Designing a minibinder for ribosomal protein bS6

The target is bS6, a protein of the small subunit of bacterial ribosomes. Its binding site spans a face of beta strands and the adjoining loops.

Target sequence: MKKYELMTIAKITLGEDGARALSNSIKDLISSTKGKVLNSDFWGKRKFAYEINHNQEGFYEVIDFEIEADAVATLKNQLNLQDGLVRYLISATK

Starting binder, 79 residues: GFVFKMTRRPARYFVMLIWNLAGEKGVKNPDIEVEPDEDDEDYDDEDAITYVVVVDNDVGFTEEELEYLYEKAQELANQ

Here is the predicted structure of the unmutated complex.
Amino acid sequence: MKKYELMTIAKITLGEDGARALSNSIKDLISSTKGKVLNSDFWGKRKFAYEINHNQEGFYEVIDFEIEADAVATLKNQLNLQDGLVRYLISATK
Amino acid sequence: GFVFKMTRRPARYFVMLIWNLAGEKGVKNPDIEVEPDEDDEDYDDEDAITYVVVVDNDVGFTEEELEYLYEKAQELANQ
């Protein structure tokens, strides 16, 4: 297994409870692709306080996980089907 | 693409700030890559490992905008 970091933005219209439910669904997707969640840091609702109009408001989370490198494409395909997920980025880590 | 190097915590803020700028510009899918700097694989401290962030030039970000966000990411990471 190799280590990765998943960064996500959930739709603000989900609300906090909806965003946490989506977070749990994403963790289940990681497990169903034979990955292992190592840590999750739910940042909650974010609108960065800089003078940037039309900020990407939403619920932000960072999930550390392990998965086989050849399963990453399958995980991405499943993430792309998640209706409440605005953006995500999977990054390899040490 | 534009290339930035930073540790992991600033990199998280940098990506999130780029996503905000993308929303402001109407860019749906900014092309961002984040990987560990292969030259620094020997660090034992996870917080000290350098990551390479590559932002695609074709999506309408200027270097000046990204440099500003890079500085803000460092500030946020240190709070």

The binder lays its first helix across the target's hydrophobic M7, W43 and F48, with the charged E5 and D64 at one end. Every structure and outcome here is computed, not measured. Each round mutates the incumbent, the best design so far, and is compared with it. Mutated positions always belong to the binder.

Round 1. What comes of V to M at position 15 and L to Y at position 69? The first-helix valine rests on target M7 and L89, while the second-helix leucine has no steady contact. Prediction: affinity decreases sharply. The model finds no reliable binding arrangement, so contacts cannot explain the loss.

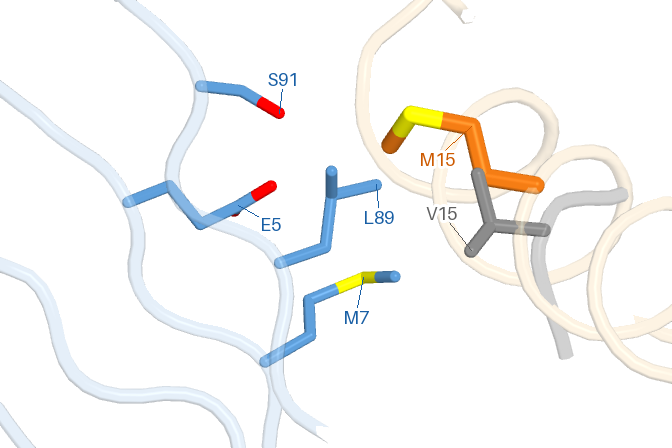
V to M at position 15 near target M7 and L89, with the old side chain gray, the new one orange and target residues blue. The close-ups each come from a single predicted structure, whose polar contacts are dashed; the description keeps to bonds found in a majority of the models.

Round 2. How do Y to F at position 13 and V to K at position 15 fare? The first-helix tyrosine lies against target W43 and F48, the valine against M7 and L89. Prediction: affinity decreases. Phenylalanine keeps the aromatic contacts, and lysine pairs with target E5, but the binder shifts and its R8 loses salt bridges to target E5 and D64. The new charge may compete for an acid already in use.

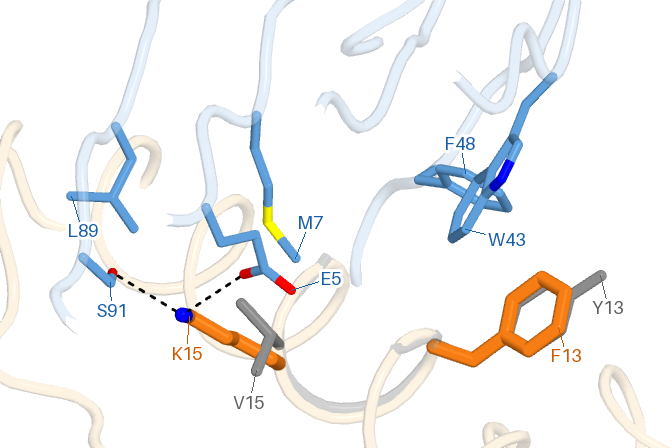
Y to F at position 13 and V to K at position 15 near target E5, M7, W43 and F48, with the old binder overlaid on the new pose.

Round 3. What about R to K at position 12 and M to Q at position 16, both in the first helix? Arginine forms salt bridges with target E5 and D64, and methionine sits among target M7, W43, F48 and Y60. Prediction: the pair decreases affinity. Lysine misses D64 and W43, and glutamine misses M7. Shorter reach or added polarity in a greasy patch could be responsible.

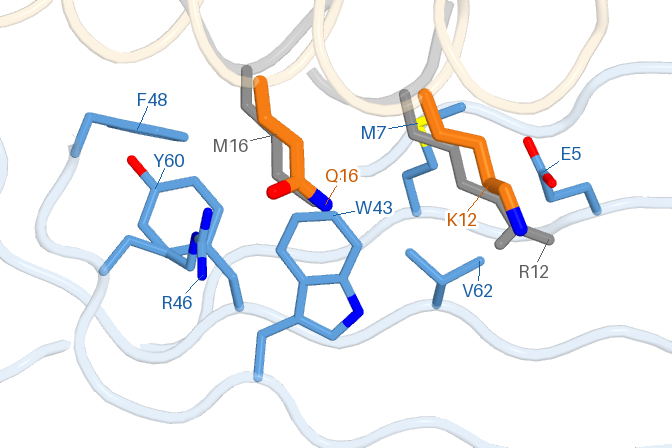
R to K at position 12 and M to Q at position 16 near target E5, M7, W43 and F48.

Round 4. Does anything follow from N to E at position 20 and K to R at position 72? The first-helix asparagine touches target F48 and hydrogen-bonds to the Q56 backbone. The second-helix lysine has no regular partner. Prediction: affinity is about unchanged. Glutamate bonds to the backbone of target A49 instead, perhaps an even trade.

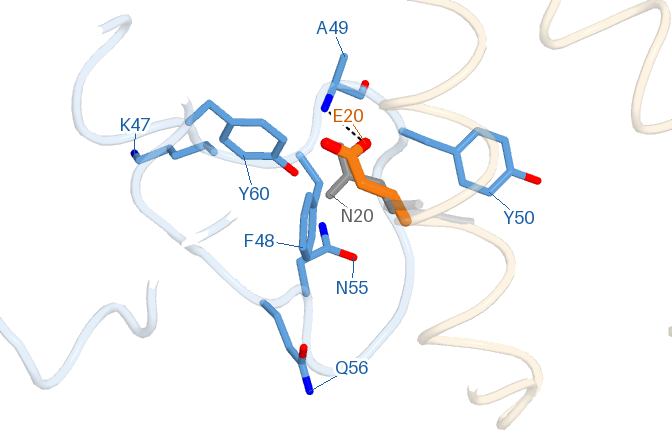
N to E at position 20 near target F48, A49 and Q56.

Round 5. What happens with M to F at position 16 and N to Q at position 20? Methionine contacts target M7, W43, F48 and Y60, and asparagine contacts F48 and Q56. Prediction: affinity increases, and this design becomes the incumbent. Phenylalanine keeps methionine's partners and adds target V62, while glutamine hydrogen-bonds to Y60. Fuller packing and longer polar reach may both help, though their effects cannot be separated.

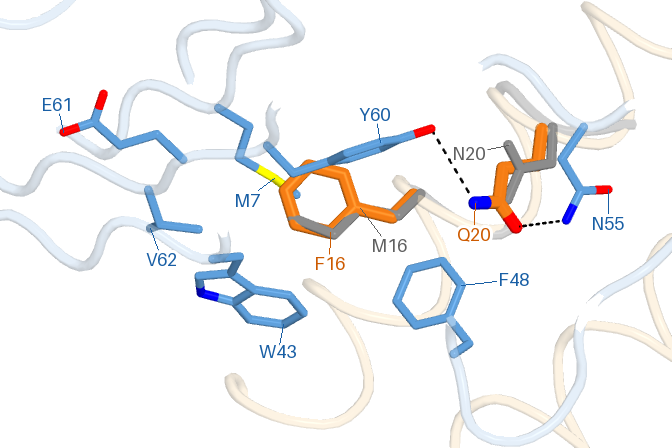
M to F at position 16 and N to Q at position 20 near target W43, F48, Y60 and V62.

Round 6. Where do R to I at position 12 and V to R at position 15 lead? The arginine pairs with target E5 and D64, and the valine covers M7 and L89. Prediction: a decrease in affinity. The new arginine reaches E5, but isoleucine cannot form salt bridges, and the binder shifts, drawing its F16 off target W43 and Y60. Where the charge sits seems to matter.

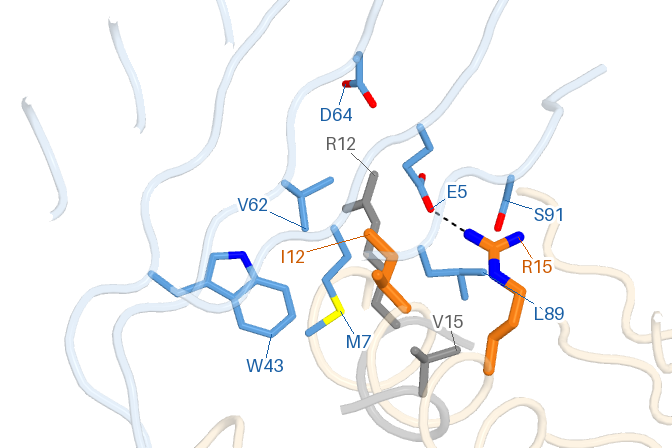
R to I at position 12 and V to R at position 15 near target E5, M7, D64 and L89.

Round 7. What results from R to Y at position 12 and I to K at position 49? Besides its salt bridges, arginine leans on target M7, W43 and V62. The loop isoleucine touches target K94. Prediction: affinity decreases greatly. Tyrosine preserves the packing and hydrogen-bonds to E5, but lacks the charge that probably matters here. Lysine trades K94 for the T93 backbone and may share the blame.

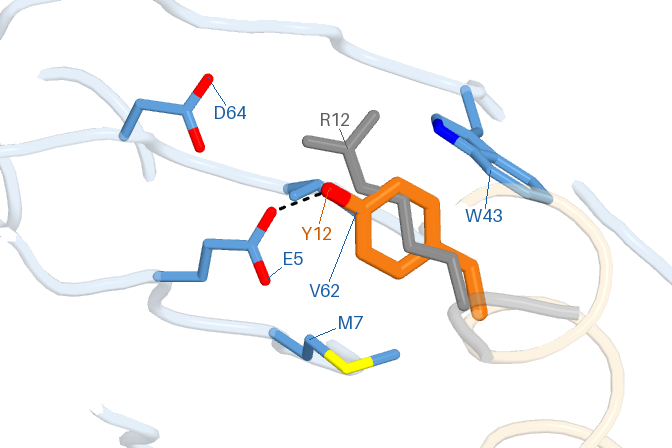
R to Y at position 12 near target E5, W43 and D64.

Round 8. How does the binder take V to A at position 34 and L to Y at position 76? The second-strand valine rests on target S91, the second-helix leucine on target F48. Prediction: a large decrease in affinity. Tyrosine still meets F48. Alanine makes a backbone hydrogen bond to S91 but loses the packing, and binder R8 and Y51 leave target T93, suggesting that this edge loosens.

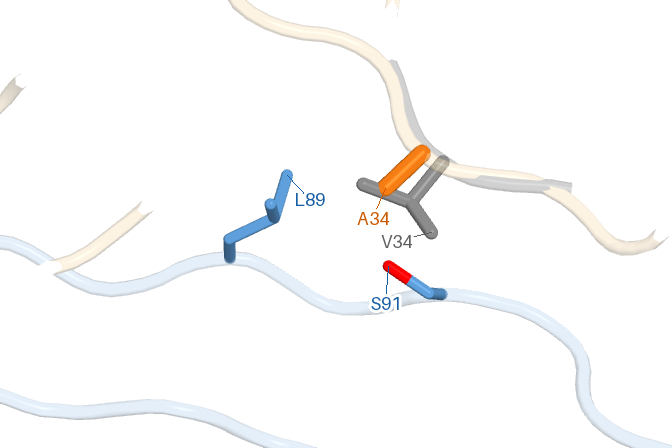
V to A at position 34 near target L89 and S91.

Round 9. What do Y to H at position 13 and E to M at position 35 bring? Tyrosine spans target W43 and F48, while the second-strand glutamate only grazes target A92. Prediction: affinity decreases. Methionine is just as peripheral, but histidine loses F48. Its smaller, more polar ring probably covers the aromatic patch less well.

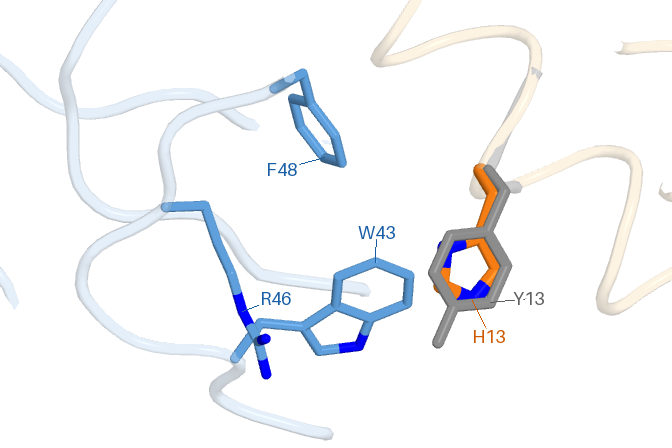
Y to H at position 13 near target W43 and F48.

Round 10. What is the effect of L to G at position 17 and K to E at position 28? The first-helix leucine touches target F48, and the loop lysine's backbone hydrogen-bonds to target R87. Prediction: affinity increases, making this the incumbent. Glycine hardly reaches F48 and glutamate keeps the backbone bond, so contacts do not explain the gain. Relieved crowding or a more suitable charge near R87 might contribute.

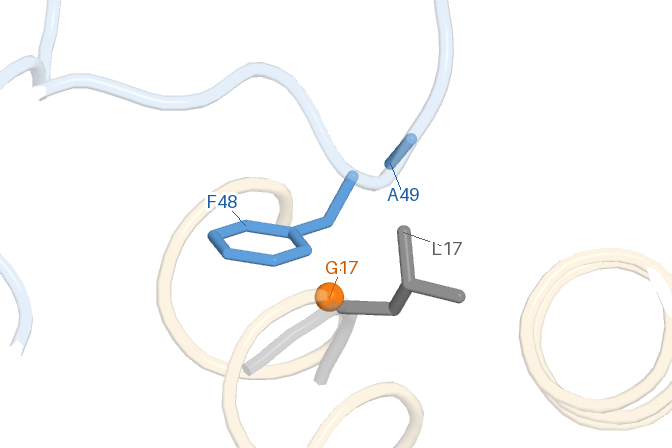
L to G at position 17 near target F48 and A49.

Round 11. What if E to R at position 28 accompanies V to A at position 34? Glutamate's backbone holds target R87, and valine sits against target S91. Prediction: affinity decreases steeply. Arginine has no lasting contact, possibly because R87 repels it. Alanine again gives up packing, and binder Y51 again leaves target T93.

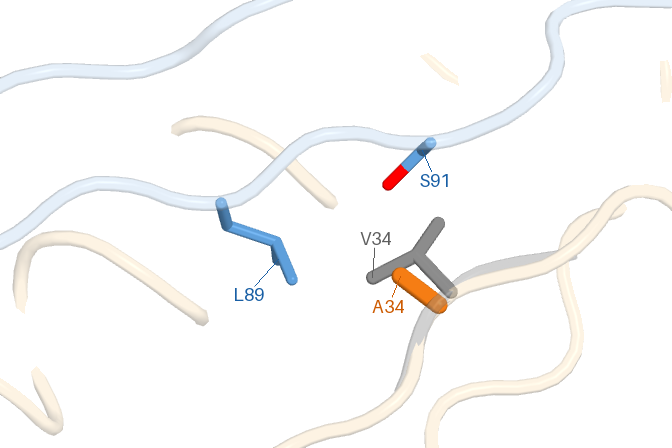
V to A at position 34 beside target L89 and S91.

Round 12. Do F to Y at position 4 and Q to L at position 74 matter? Neither original, in the first strand and second helix respectively, steadily touches the target. Prediction: affinity stays about level. The replacements also remain off the interface, which likely explains it.

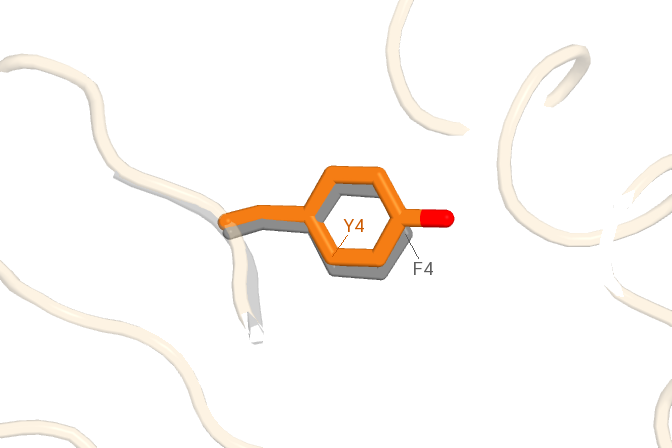
F to Y at position 4, with no target residue close enough to draw.

Round 13. How about F to L at position 16 and Q to K at position 20? Phenylalanine fills the hydrophobic patch, and glutamine hydrogen-bonds to target Y60 and the backbones of R46 and F48. Prediction: affinity decreases substantially. Leucine loses target W43 and V62, while lysine leaves Y60 for the loop around H54. Either change could weaken the helix's seating.

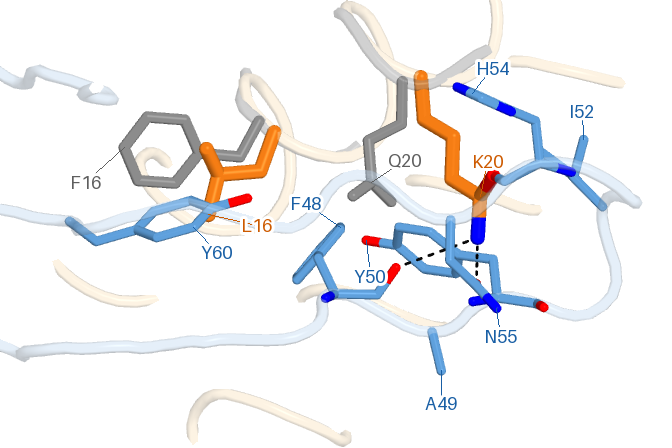
F to L at position 16 and Q to K at position 20 near target F48, H54 and Y60, with the old binder overlaid on the new pose.

Round 14. What follows A to L at position 48 and L to F at position 66? These loop and second-helix residues have no consistent target partners. Prediction: little change in affinity. The larger side chains find none either, so their bulk apparently goes unused.

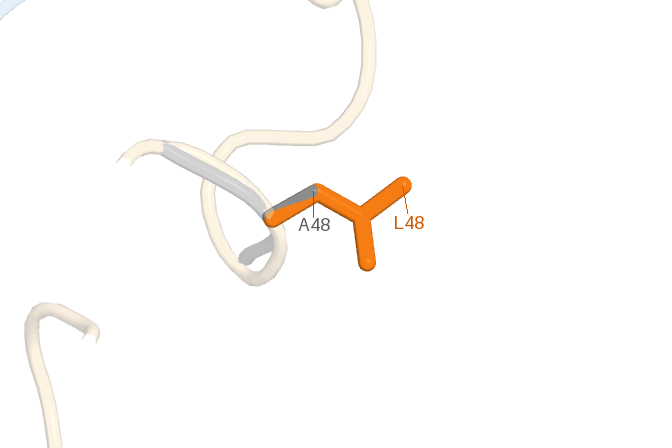
A to L at position 48, with no target residue within drawing range.

Round 15. What do E to P at position 46 and V to I at position 55 do? The loop glutamate brushes target K94, and the third-strand valine makes no steady contact. Prediction: affinity remains much the same. Proline also just brushes K94 and isoleucine stays clear, suggesting that neither position bears much load.

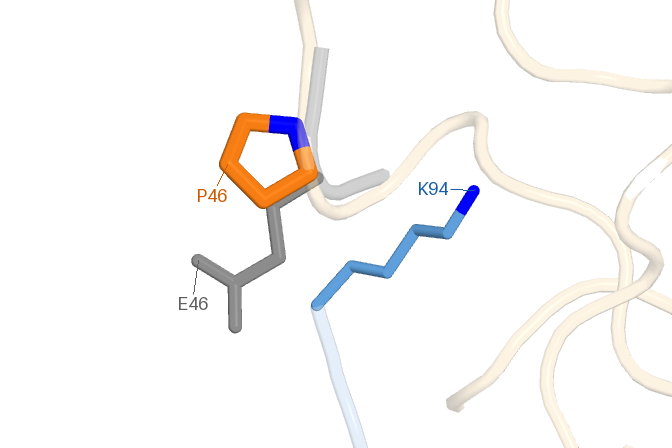
E to P at position 46 near target K94.

Round 16. How do E to H at position 24 and L to Y at position 76 play out? The first-helix glutamate touches target I52 and hydrogen-bonds to N55. Leucine meets target F48. Prediction: no clear change in affinity. Both packing contacts survive, and the lost N55 bond seems dispensable. Tolerance of this tyrosine points to the alanine at position 34 as the likelier culprit in round 8.

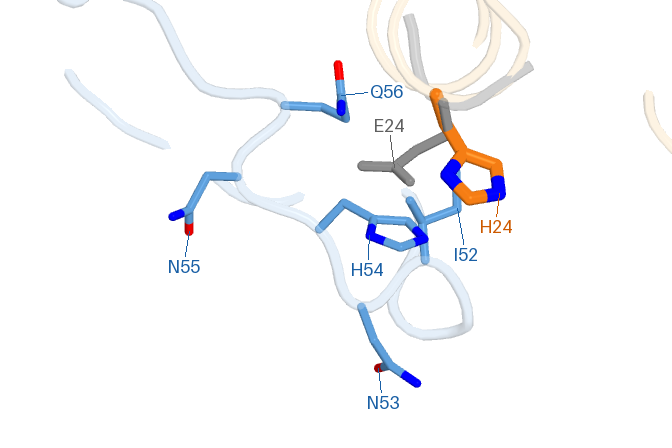
E to H at position 24 near target I52 and N55.

Round 17. What comes of Q to L at position 20 and P to V at position 36? Glutamine bonds to target Y60 and the loop backbone, while the second-strand proline lies along target A92, T93 and K94. Prediction: a large decrease in affinity. Leucine touches target F48, Y50 and H54, but its side chain cannot hydrogen-bond, and valine retains only T93. Both losses may count.

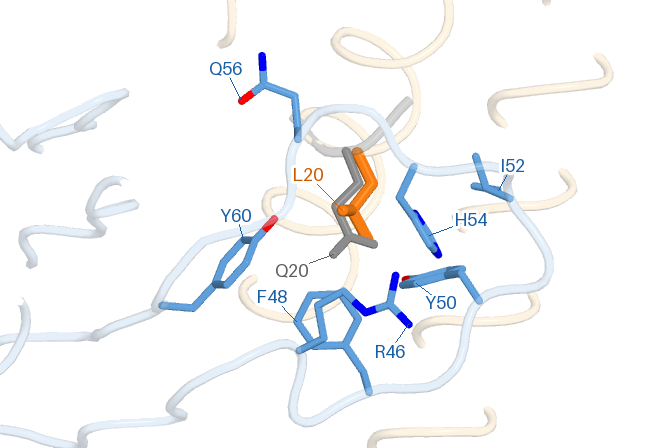
Q to L at position 20 near target F48, Y50, H54 and Y60.

Round 18. What happens with Q to V at position 20 and E to D at position 28? Glutamine links to target R46, F48 and Y60, and glutamate's backbone to R87. Prediction: affinity decreases markedly. Aspartate keeps the charge and backbone bond, whereas valine touches target Y50, I52 and Q56 without hydrogen bonding. That makes glutamine's removal the likelier cause.

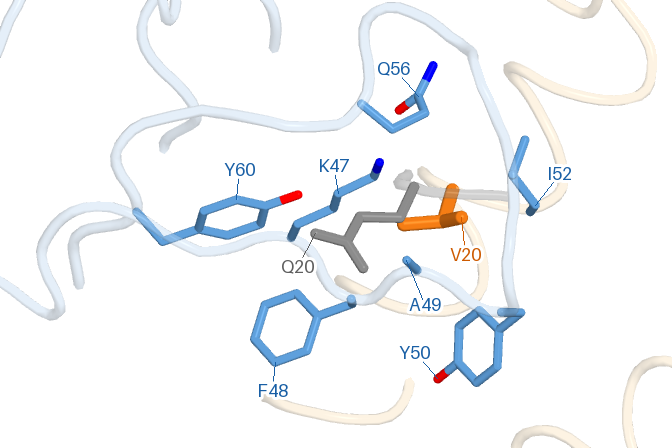
Q to V at position 20 near target Y50, I52, Q56 and Y60.

Round 19. What about Y to W at position 43 and Y to Q at position 68? The loop tyrosine touches target K94, the second-helix tyrosine target Y50. Prediction: affinity holds roughly steady. Tryptophan only skims K94 and glutamine lets go of Y50, so these outlying contacts appear to contribute little.

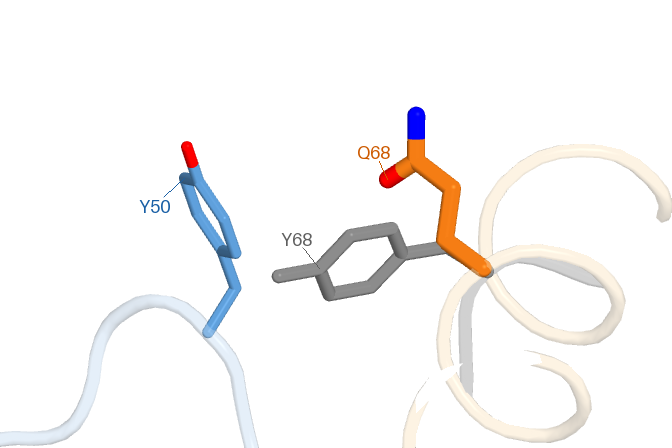
Y to Q at position 68 near target Y50.

The best design is the round 10 incumbent, carrying M to F at position 16, L to G at position 17, N to Q at position 20 and K to E at position 28. Its modelled interface is confident, and its predicted affinity is far higher than at the start.

Final binder: GFVFKMTRRPARYFVFGIWQLAGEKGVENPDIEVEPDEDDEDYDDEDAITYVVVVDNDVGFTEEELEYLYEKAQELANQ

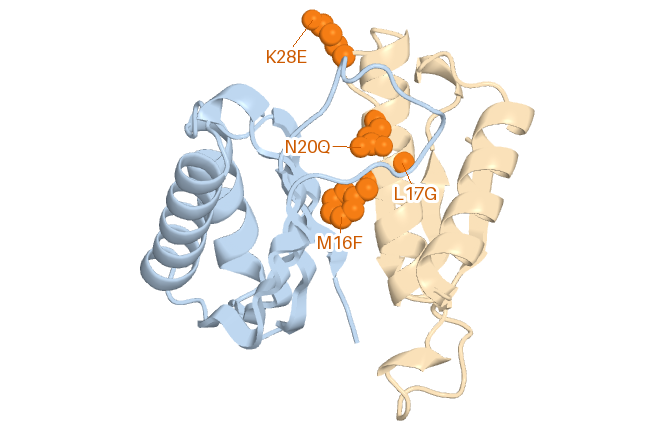
The final complex, with the target pale blue, the binder pale orange and side chains that differ from the start as orange spheres.

Because mutations come in pairs, preferences at single positions are inferences. The predictions favor a first helix with arginines at positions 8 and 12 facing target E5 and D64, then a hydrophobic face of binder Y13, V15, F16 and W19 over target M7, W43, F48 and L89. Position 15 does best as a small nonpolar residue and position 16 as an aromatic one. Position 20 suits a hydrogen-bonding side chain, with glutamine reaching target Y60 and the loop backbone.

At the edges, the predictions favor glutamate at position 28 near target R87, with binder V34 and P36 against target S91 to K94. Position 17 needs no bulk, and outlying positions tolerate variety. They argue against replacing binder R12, putting a long or charged residue at position 15, shrinking positions 16 or 34, and using lysine or a nonpolar side chain at position 20.